# A nanobody against DNA-invertase Hin

Target, bacterial DNA-invertase Hin: MRIGYARVSTQEQETRAQLDALSKAGVELIHEEKRSGAILRRPVLDKLLRNLKRGDTLVVYKLDRIARSLKHLLSIIERLQDRGADFESLTEHIDTNTPAGRLMLQMLGAFA

Starting nanobody, numbered sequentially along the chain: QVQLQESGGGLVQAGGSLRLSCAASRSLSGNVDLNWYRQPPGMQRELVATILSNGSISYADSVKGRFTISRDRARNTVYLQMNSLKPEDTGVYYCNAYERLYARGITPLYWGQGTQVTVSS

The two are predicted to dock like this:
Amino acid sequence: MRIGYARVSTQEQETRAQLDALSKAGVELIHEEKRSGAILRRPVLDKLLRNLKRGDTLVVYKLDRIARSLKHLLSIIERLQDRGADFESLTEHIDTNTPAGRLMLQMLGAFA
Amino acid sequence: QVQLQESGGGLVQAGGSLRLSCAASRSLSGNVDLNWYRQPPGMQRELVATILSNGSISYADSVKGRFTISRDRARNTVYLQMNSLKPEDTGVYYCNAYERLYARGITPLYWGQGTQVTVSS
């Protein structure tokens, strides 16, 4: 299943661009994270990562919607791999369903 | 679950008009955004028109002034009135709905199967 994750804000145009891109990418369900107050936690993302199943692909508009650093991104990817799930970023054109996408992430992990 | 079914497509001469309908299997009231997309031959699907849950309407620049989106809440139907049609409007037209479930933090997306619109010169 192609499952989207979007971080939504009060800027409606930016939010619509994310949703439109995810919809056109064949996403069937979007999990939306609202900006939390003083805490940088992402409870929607954390729950989503725990509930992904083998064969699912997590789709995001941009990498900065899911990770704050390369190290953080690689930890998220590792969690997905443990569940047999894949990852796709639409703006950066990264797709772990492809050999090129997997190689790119292996190379990035070597530099981390 | 919401099932969407489009109708009203067909062959029309340039300058003509068509009215597309999208019937929903249940009420589309509440926090639902309603959209029409189209896929021209050999091209990617593109957004044509939107009604947001708050009633705001928007159009792609290529169809402004020619197309009108509307809804009939009593019939659970959304319409796309297409006037002054051009050959470049040819494509498969899809109805789409975003059902925002704020309490659950999820937005299911629903697509119709599409209806063909062909505009001949």
């Amino acid at each position: 299943m192609r499952i989207g994750y979007a971080r939504v804000s009060t800027q409606e145009q930016e939010t619509r661009a994310q949703l439109d891109a995810l919809s056109k990418a064949g996403v069937e369900l979007i999990h939306e994270e609202k900006r939390s107050g003083a805490i940088l936690r992402r409870p929607v993302l954390d729950k989503l990562l725990r509930n992904l199943k083998r064969g699912d692909t997590l789709v995001v508009y941009k990498l900065d919607r899911i990770a704050r650093s390369l190290k953080h991104l690689l930890s998220i990817i590792e969690r997905l791999q443990d569940r047999g799930a894949d990852f796709e970023s639409l703006t950066e054109h990264i797709d772990t369903n492809t050999p090129a996408g997997r190689l790119m992430l292996q190379m990035l992990g070597a530099f981390a | 679950q919401v099932q969407l079914q489009e109708s009203g497509g067909g062959l029309v001469q340039a300058g003509g008009s068509l009215r597309l309908s999208c019937a929903a299997s249940r009420s589309l009231s509440g926090n639902v955004d309603l959209n029409w997309y189209r896929q021209p031959p050999g091209m990617q699907r593109e957004l044509v028109a939107t009604i947001l849950s708050n009633g705001s309407i928007s159009y792609a620049d290529s169809v402004k002034g020619r197309f009108t989106i509307s809804r009939d809440r009593a019939r659970n139907t959304v319409y796309l009135q297409m006037n002054s049609l051009k050959p470049e409007d040819t494509g498969v037209y899809y109805c789409n709905a975003y059902e925002r479930l704020y309490a659950r933090g999820i937005t299911p997306l629903y697509w119709g199967q599409g209806t063909q619109v062909t505009v001949s010169s």

All structures and effects on binding here are computed predictions, presumably reasonable guesses but not measurements.

## CDR3 against the target's helix and strand

Step 1 was Y98W in the binder's CDR3, and predicted binding got worse. The tyrosine had packed against L19 and S23 on a target helix, with hydrogen bonds to the L19 backbone and to S23. Tryptophan is larger and lacks the hydroxyl, so it may have fitted poorly in this sequence, but the complex could not be modelled reliably enough to tell. The starting design remained the current lead.

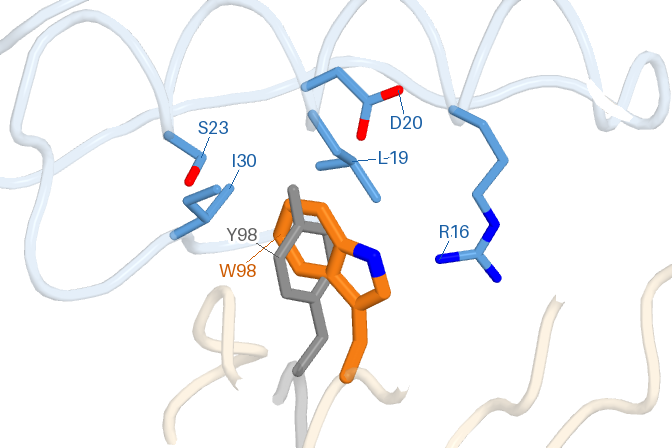
Y98W, with the old side chain in gray, the new one in orange, and target residues R16, L19, D20, S23 and I30 in blue. Throughout, dashed lines are the polar contacts of just the one model drawn; some don't hold up in repeat predictions, and the text doesn't count them.

In step 2, the binder with L109K in CDR3 was predicted to underperform the current lead by a wide margin. L109 had rested against target S23, E28, L29 and I30 and formed a backbone hydrogen bond with E28. The lysine variant had no dependable placement on the target and was dropped. Burying a charge in that patch probably cost more than the acidic E28 could repay.

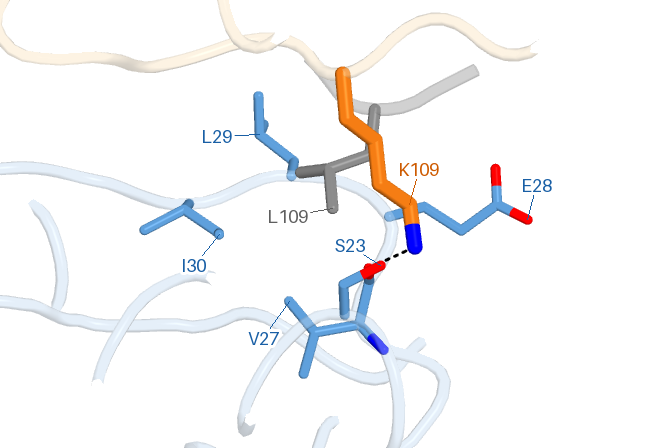
L109K beside target S23, V27, E28, L29 and I30.

Step 3 introduced T107W in CDR3, which in silico lowered affinity sharply. The threonine had paired its backbone with that of target I30, in a strand, and also hydrogen-bonded to target E32. No trustworthy bound structure emerged with tryptophan. A bulky ring may have kept the two backbones from approaching closely, and T107 stayed.

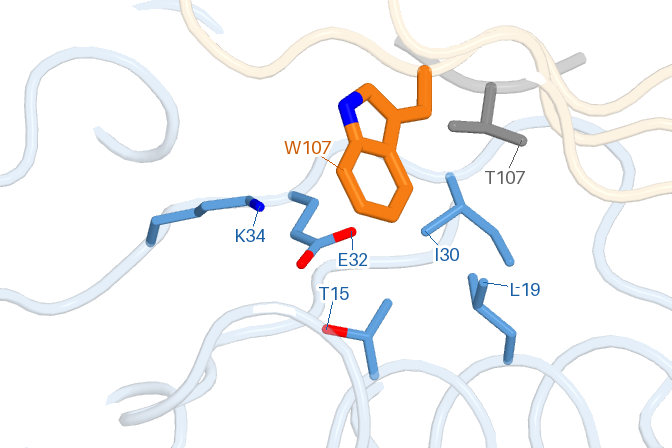
T107W with target T15, L19, I30, E32 and K34.

Step 4, L109V, was flagged as a possible gain in predicted affinity. Valine kept the backbone hydrogen bond to target E28 and the packing against E28 and I30, although it no longer reached S23 and L29 in this model. Its β-branched side chain favors an extended backbone, which may have suited pairing with the target. L109V was carried forward in the current lead.

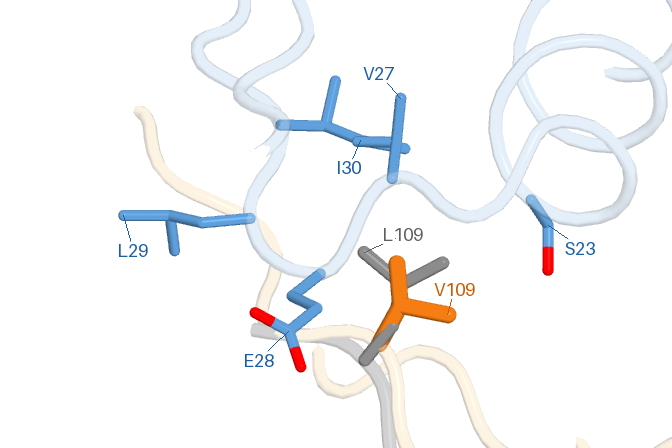
L109V beside target S23, V27, E28, L29 and I30.

## CDR2 and the strand-facing stretch of CDR3

With L52I in place in CDR2 at step 5, predicted binding stayed about level. Leucine had leaned on target R16, whereas isoleucine leaned on E12, a turn away along the helix. One contact apparently made up for the other, and the current lead kept L52.

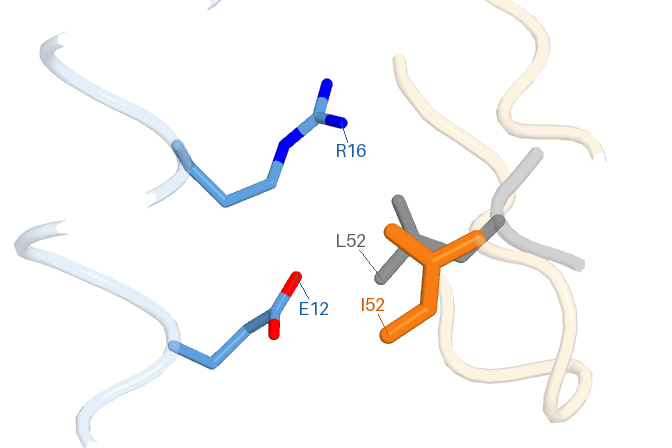
L52I near target E12 and R16.

When it came to I106P in CDR3, at step 6, modelled binding got worse. Proline still touched target L29 and H31, as isoleucine had. However, the neighboring binder residue T107 lost its hydrogen bond to target E32, and binder L52 came away from target R16. Proline's constrained backbone may have shifted the loop, and the substitution was set aside.

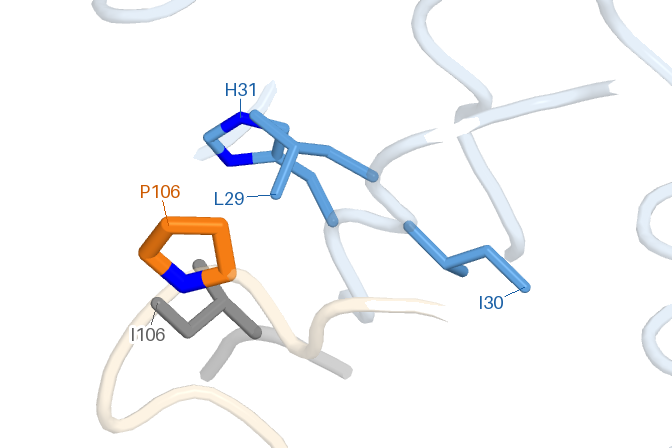
I106P against target L29, I30 and H31.

In step 7, the binder with V109I roughly matched the current lead in predicted binding. Isoleucine preserved the backbone bond to target E28 and the packing against E28 and I30, and added contacts with S23 and V27. The extra reach brought no evident benefit, consistent with β-branching mattering more here than contact area. Valine was retained.

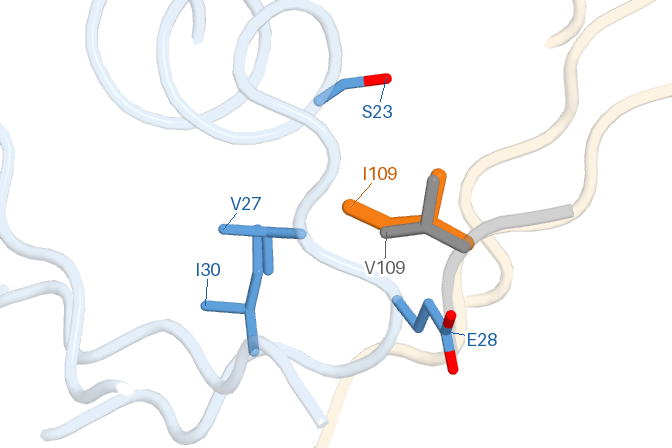
V109I with target S23, V27, E28 and I30.

Step 8 tried L52V, which in silico left affinity essentially unaltered. The shorter side chain gave up leucine's contact with target R16 and found no consistent partner in its place. This suggested that packing from this CDR2 position contributed little. The current lead did not change.

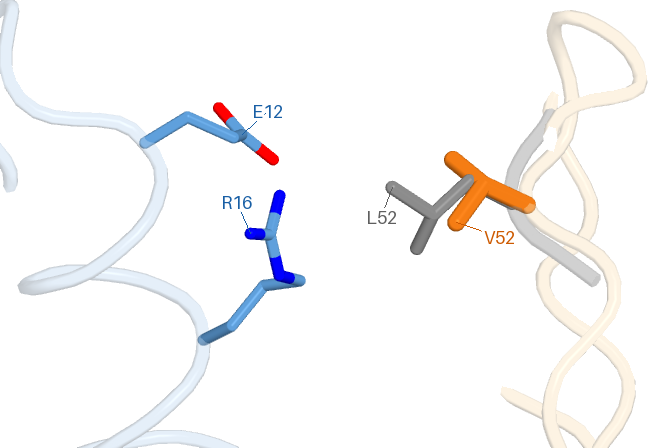
L52V near target E12 and R16.

## CDR3 around target H31 and E32

Step 9, R100Y, was flagged for a possible large loss of predicted affinity. The binder's arginine had formed a salt bridge with target E32, an interaction that neutral tyrosine cannot make. The variant could not be placed on the target with any certainty, so the missing charge pair was a likely but unconfirmed explanation. R100 was kept.

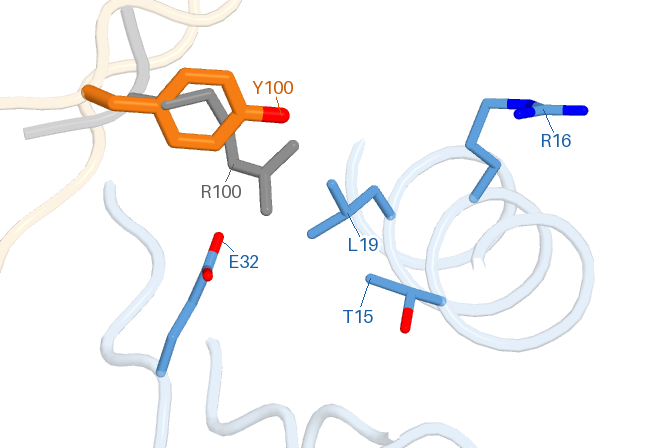
R100Y among target T15, R16, L19 and E32.

With I106R in place at step 10, predicted binding fell. Arginine lay against the same target residues as isoleucine, L29 and H31, so the contacts alone did not explain the drop. A compact hydrophobic side chain may cover that surface better than a long, charged one. The current lead kept I106.

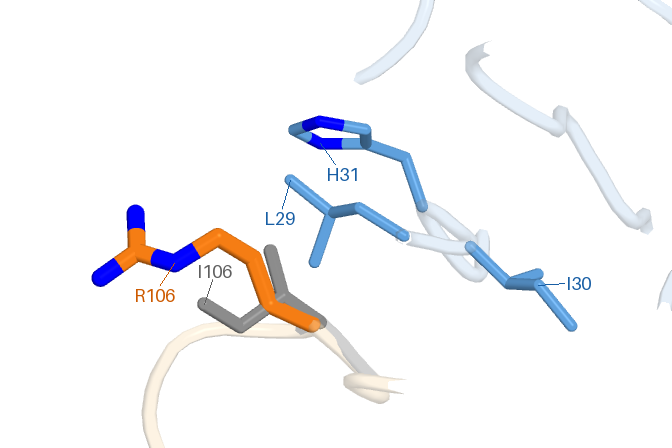
I106R against target L29, I30 and H31.

As for T107E, in step 11, computed binding got much worse. The variant gave no reliable complex in which to look for threonine's bonds to the target's I30 backbone and E32. Glutamate would have brought a negative charge close to E32, probably causing repulsion. Together with T107W, this suggested a need for a small, neutral hydrogen-bonding residue, and threonine stayed.

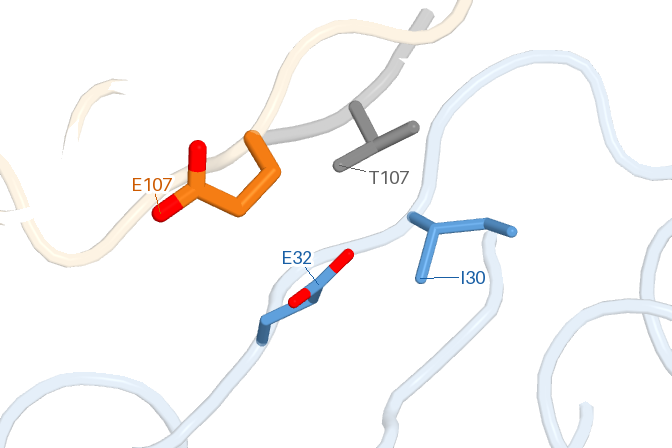
T107E next to target I30 and E32.

In step 12, the binder with G105N was predicted to outbind the current lead. Glycine had offered only a backbone hydrogen bond to the backbone of target E32. Asparagine preserved that bond and added packing against V44, on a target helix. The new contact, perhaps helped by a less flexible loop, could account for the gain. G105N joined L109V in the current lead.

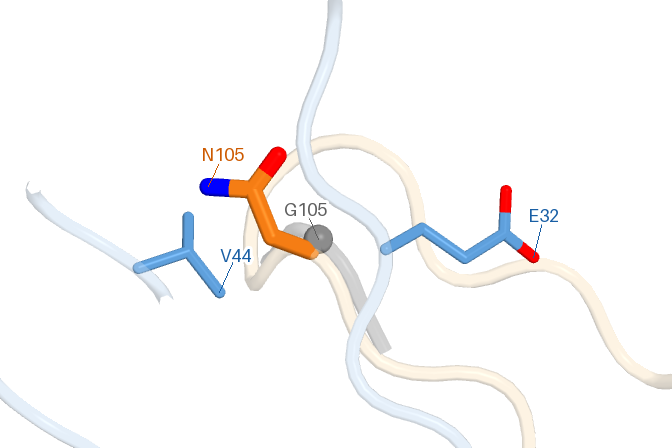
G105N with target E32 and V44.

## The helix face from target R16 to S23

Step 13 applied Y98W to a binder now carrying V109 and N105, and in silico it raised affinity greatly. In the current lead, tyrosine had packed against target L19 and S23 and hydrogen-bonded to the L19 backbone. Tryptophan instead spread across target R16, L19 and D20 and hydrogen-bonded to S23, while binder N96 and W111 lost their own hydrogen bonds to that serine. Broader coverage of the helix presumably outweighed those losses, and Y98W was carried forward.

The same substitution had lowered predicted binding in step 1. The two intervening changes may have settled CDR3 so that the larger ring could fit, but no variant showed whether one or both were needed.

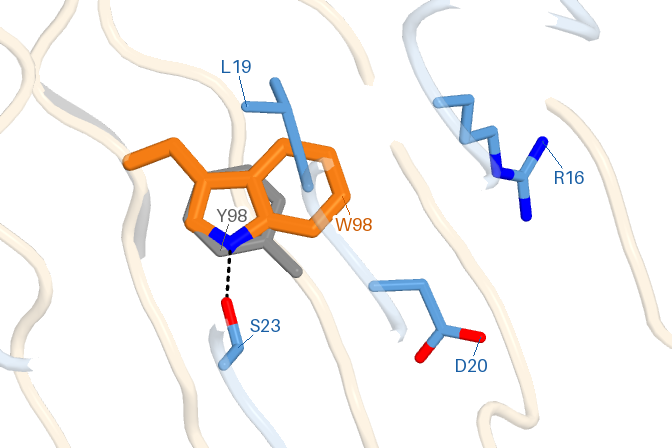
Y98W against target R16, L19, D20 and S23.

Step 14, S58N in CDR2, was flagged as probably neutral for predicted affinity. Serine had only grazed target R16, whereas asparagine packed against it and formed a hydrogen bond. A new polar bond often does little more than replace bonds to water, which may have been the case here. The substitution was not adopted.

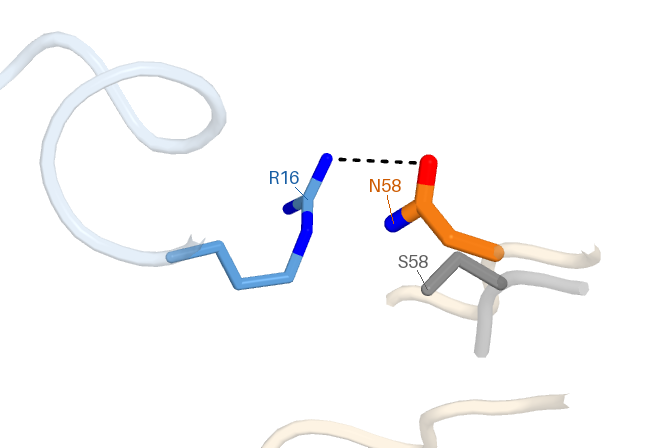
S58N beside target R16.

## The edges of the interface

With N105W in place in CDR3 at step 15, predicted binding fell steeply. Tryptophan retained the backbone bond to target E32 and the contact with V44, and added packing against E32 and K34. These contacts did not account for the loss. Fitting a large ring beside charged residues may have strained the loop or shielded those charges from water. N105 stayed.

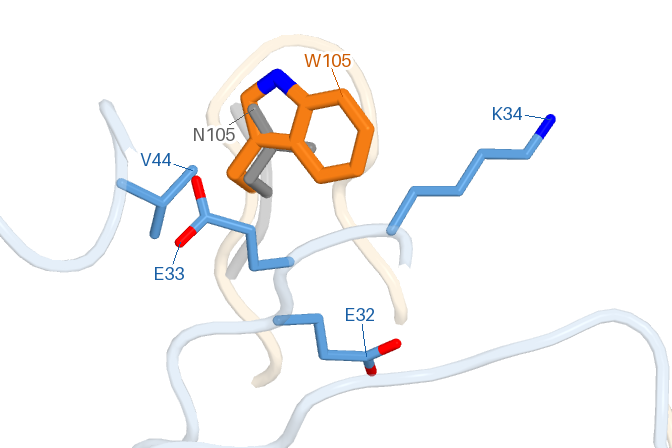
N105W with target E32, E33, K34 and V44.

When it came to L52R in CDR2, at step 16, modelled binding got worse. In the current lead, L52 rested against target E12. Arginine formed a salt bridge with E12 but also pressed against target R16, bringing two positive charges together. Repulsion plausibly outweighed the new bridge, and leucine was kept.

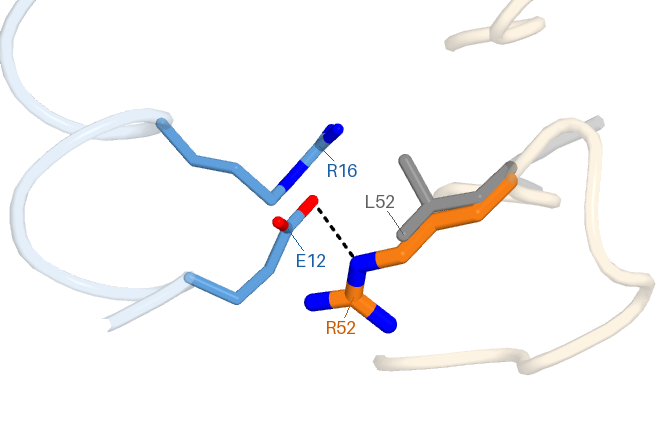
L52R near target E12 and R16.

In step 17, the binder with N105Q was predicted to bind about as well as the current lead. Glutamine reproduced both the backbone bond to target E32 and the packing against V44. The position seemed to accept either amide side chain, and the current lead kept asparagine.

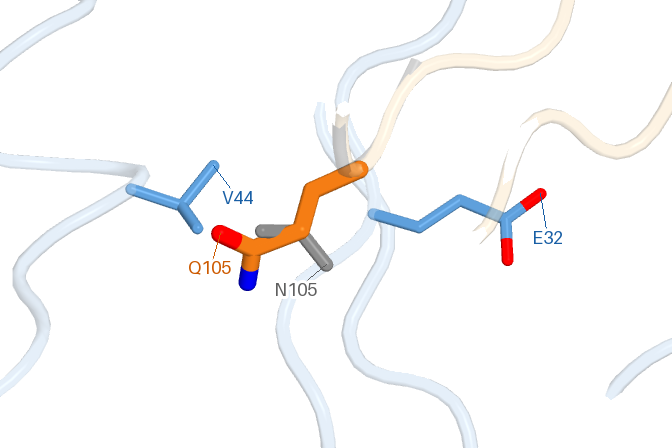
N105Q with target E32 and V44.

Step 18 made P108A in CDR3, which in silico had little effect on affinity. Proline had sat against target L29, while alanine only brushed E28 and L29. Packing was also lost between binder Y37 and target D20, and between binder R100 and target L19. Neither these contacts nor the proline ring appeared essential, but with no gain, P108 stayed.

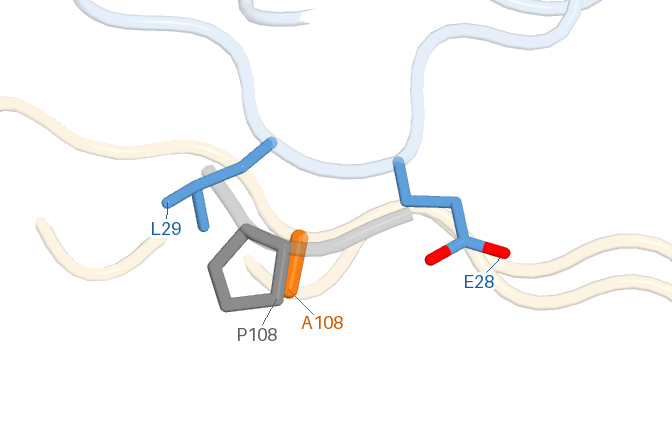
P108A beside target E28 and L29.

## The whole interface

The best design overall came from step 13 and carried Y98W, G105N and L109V, all in CDR3. It was predicted to bind far better than the starting nanobody, and its interface was modelled with confidence.

Final sequence: QVQLQESGGGLVQAGGSLRLSCAASRSLSGNVDLNWYRQPPGMQRELVATILSNGSISYADSVKGRFTISRDRARNTVYLQMNSLKPEDTGVYYCNAWERLYARNITPVYWGQGTQVTVSS

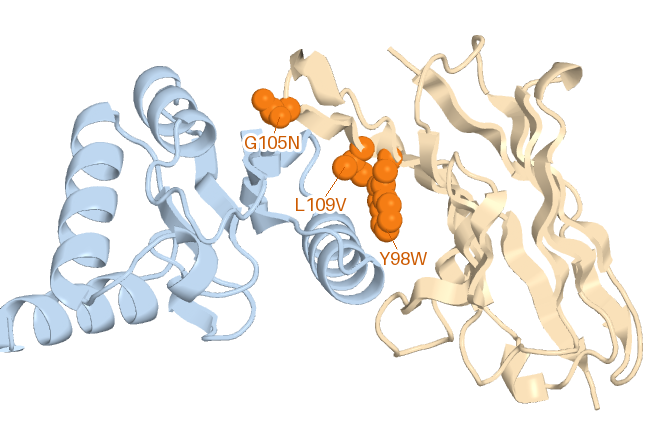
The final complex, with the target in pale blue, the binder in pale orange, and the side chains changed by Y98W, G105N and L109V as orange spheres.

## What Hin wants from a binder

The predictions favored a CDR3 that ran alongside the target's strand and adjoining loop, with binder positions 105, 107 and 109 making backbone hydrogen bonds to target E32, I30 and E28, respectively. Position 105 did best with an amide, asparagine or glutamine, that reached target V44. Position 109 did best with a β-branched hydrophobic residue, valine or isoleucine. Between them, isoleucine was favored at 106 to cover target L29 and H31, and the small, polar threonine at 107 to bond with target E32, which also paired with the positive charge of binder R100.

On the helix, the predictions favored tryptophan at binder position 98, lying across target R16, L19 and D20, although its advantage appeared only in the design that already held V109 and N105. The binder's framework completed this face, with Y37 against target D20 and K24, L47 against D20, and W111 against S23. Binder positions 52, 58 and 108 tolerated the modest, uncharged substitutions tried without gaining from them.

The predictions argued against tryptophan at binder positions 105 and 107, proline at 106, and trading the charge of R100 for tyrosine. They also disfavored every charge introduced: lysine at 109, arginine at 106, glutamate at 107 near target E32, and arginine at 52 near target R16.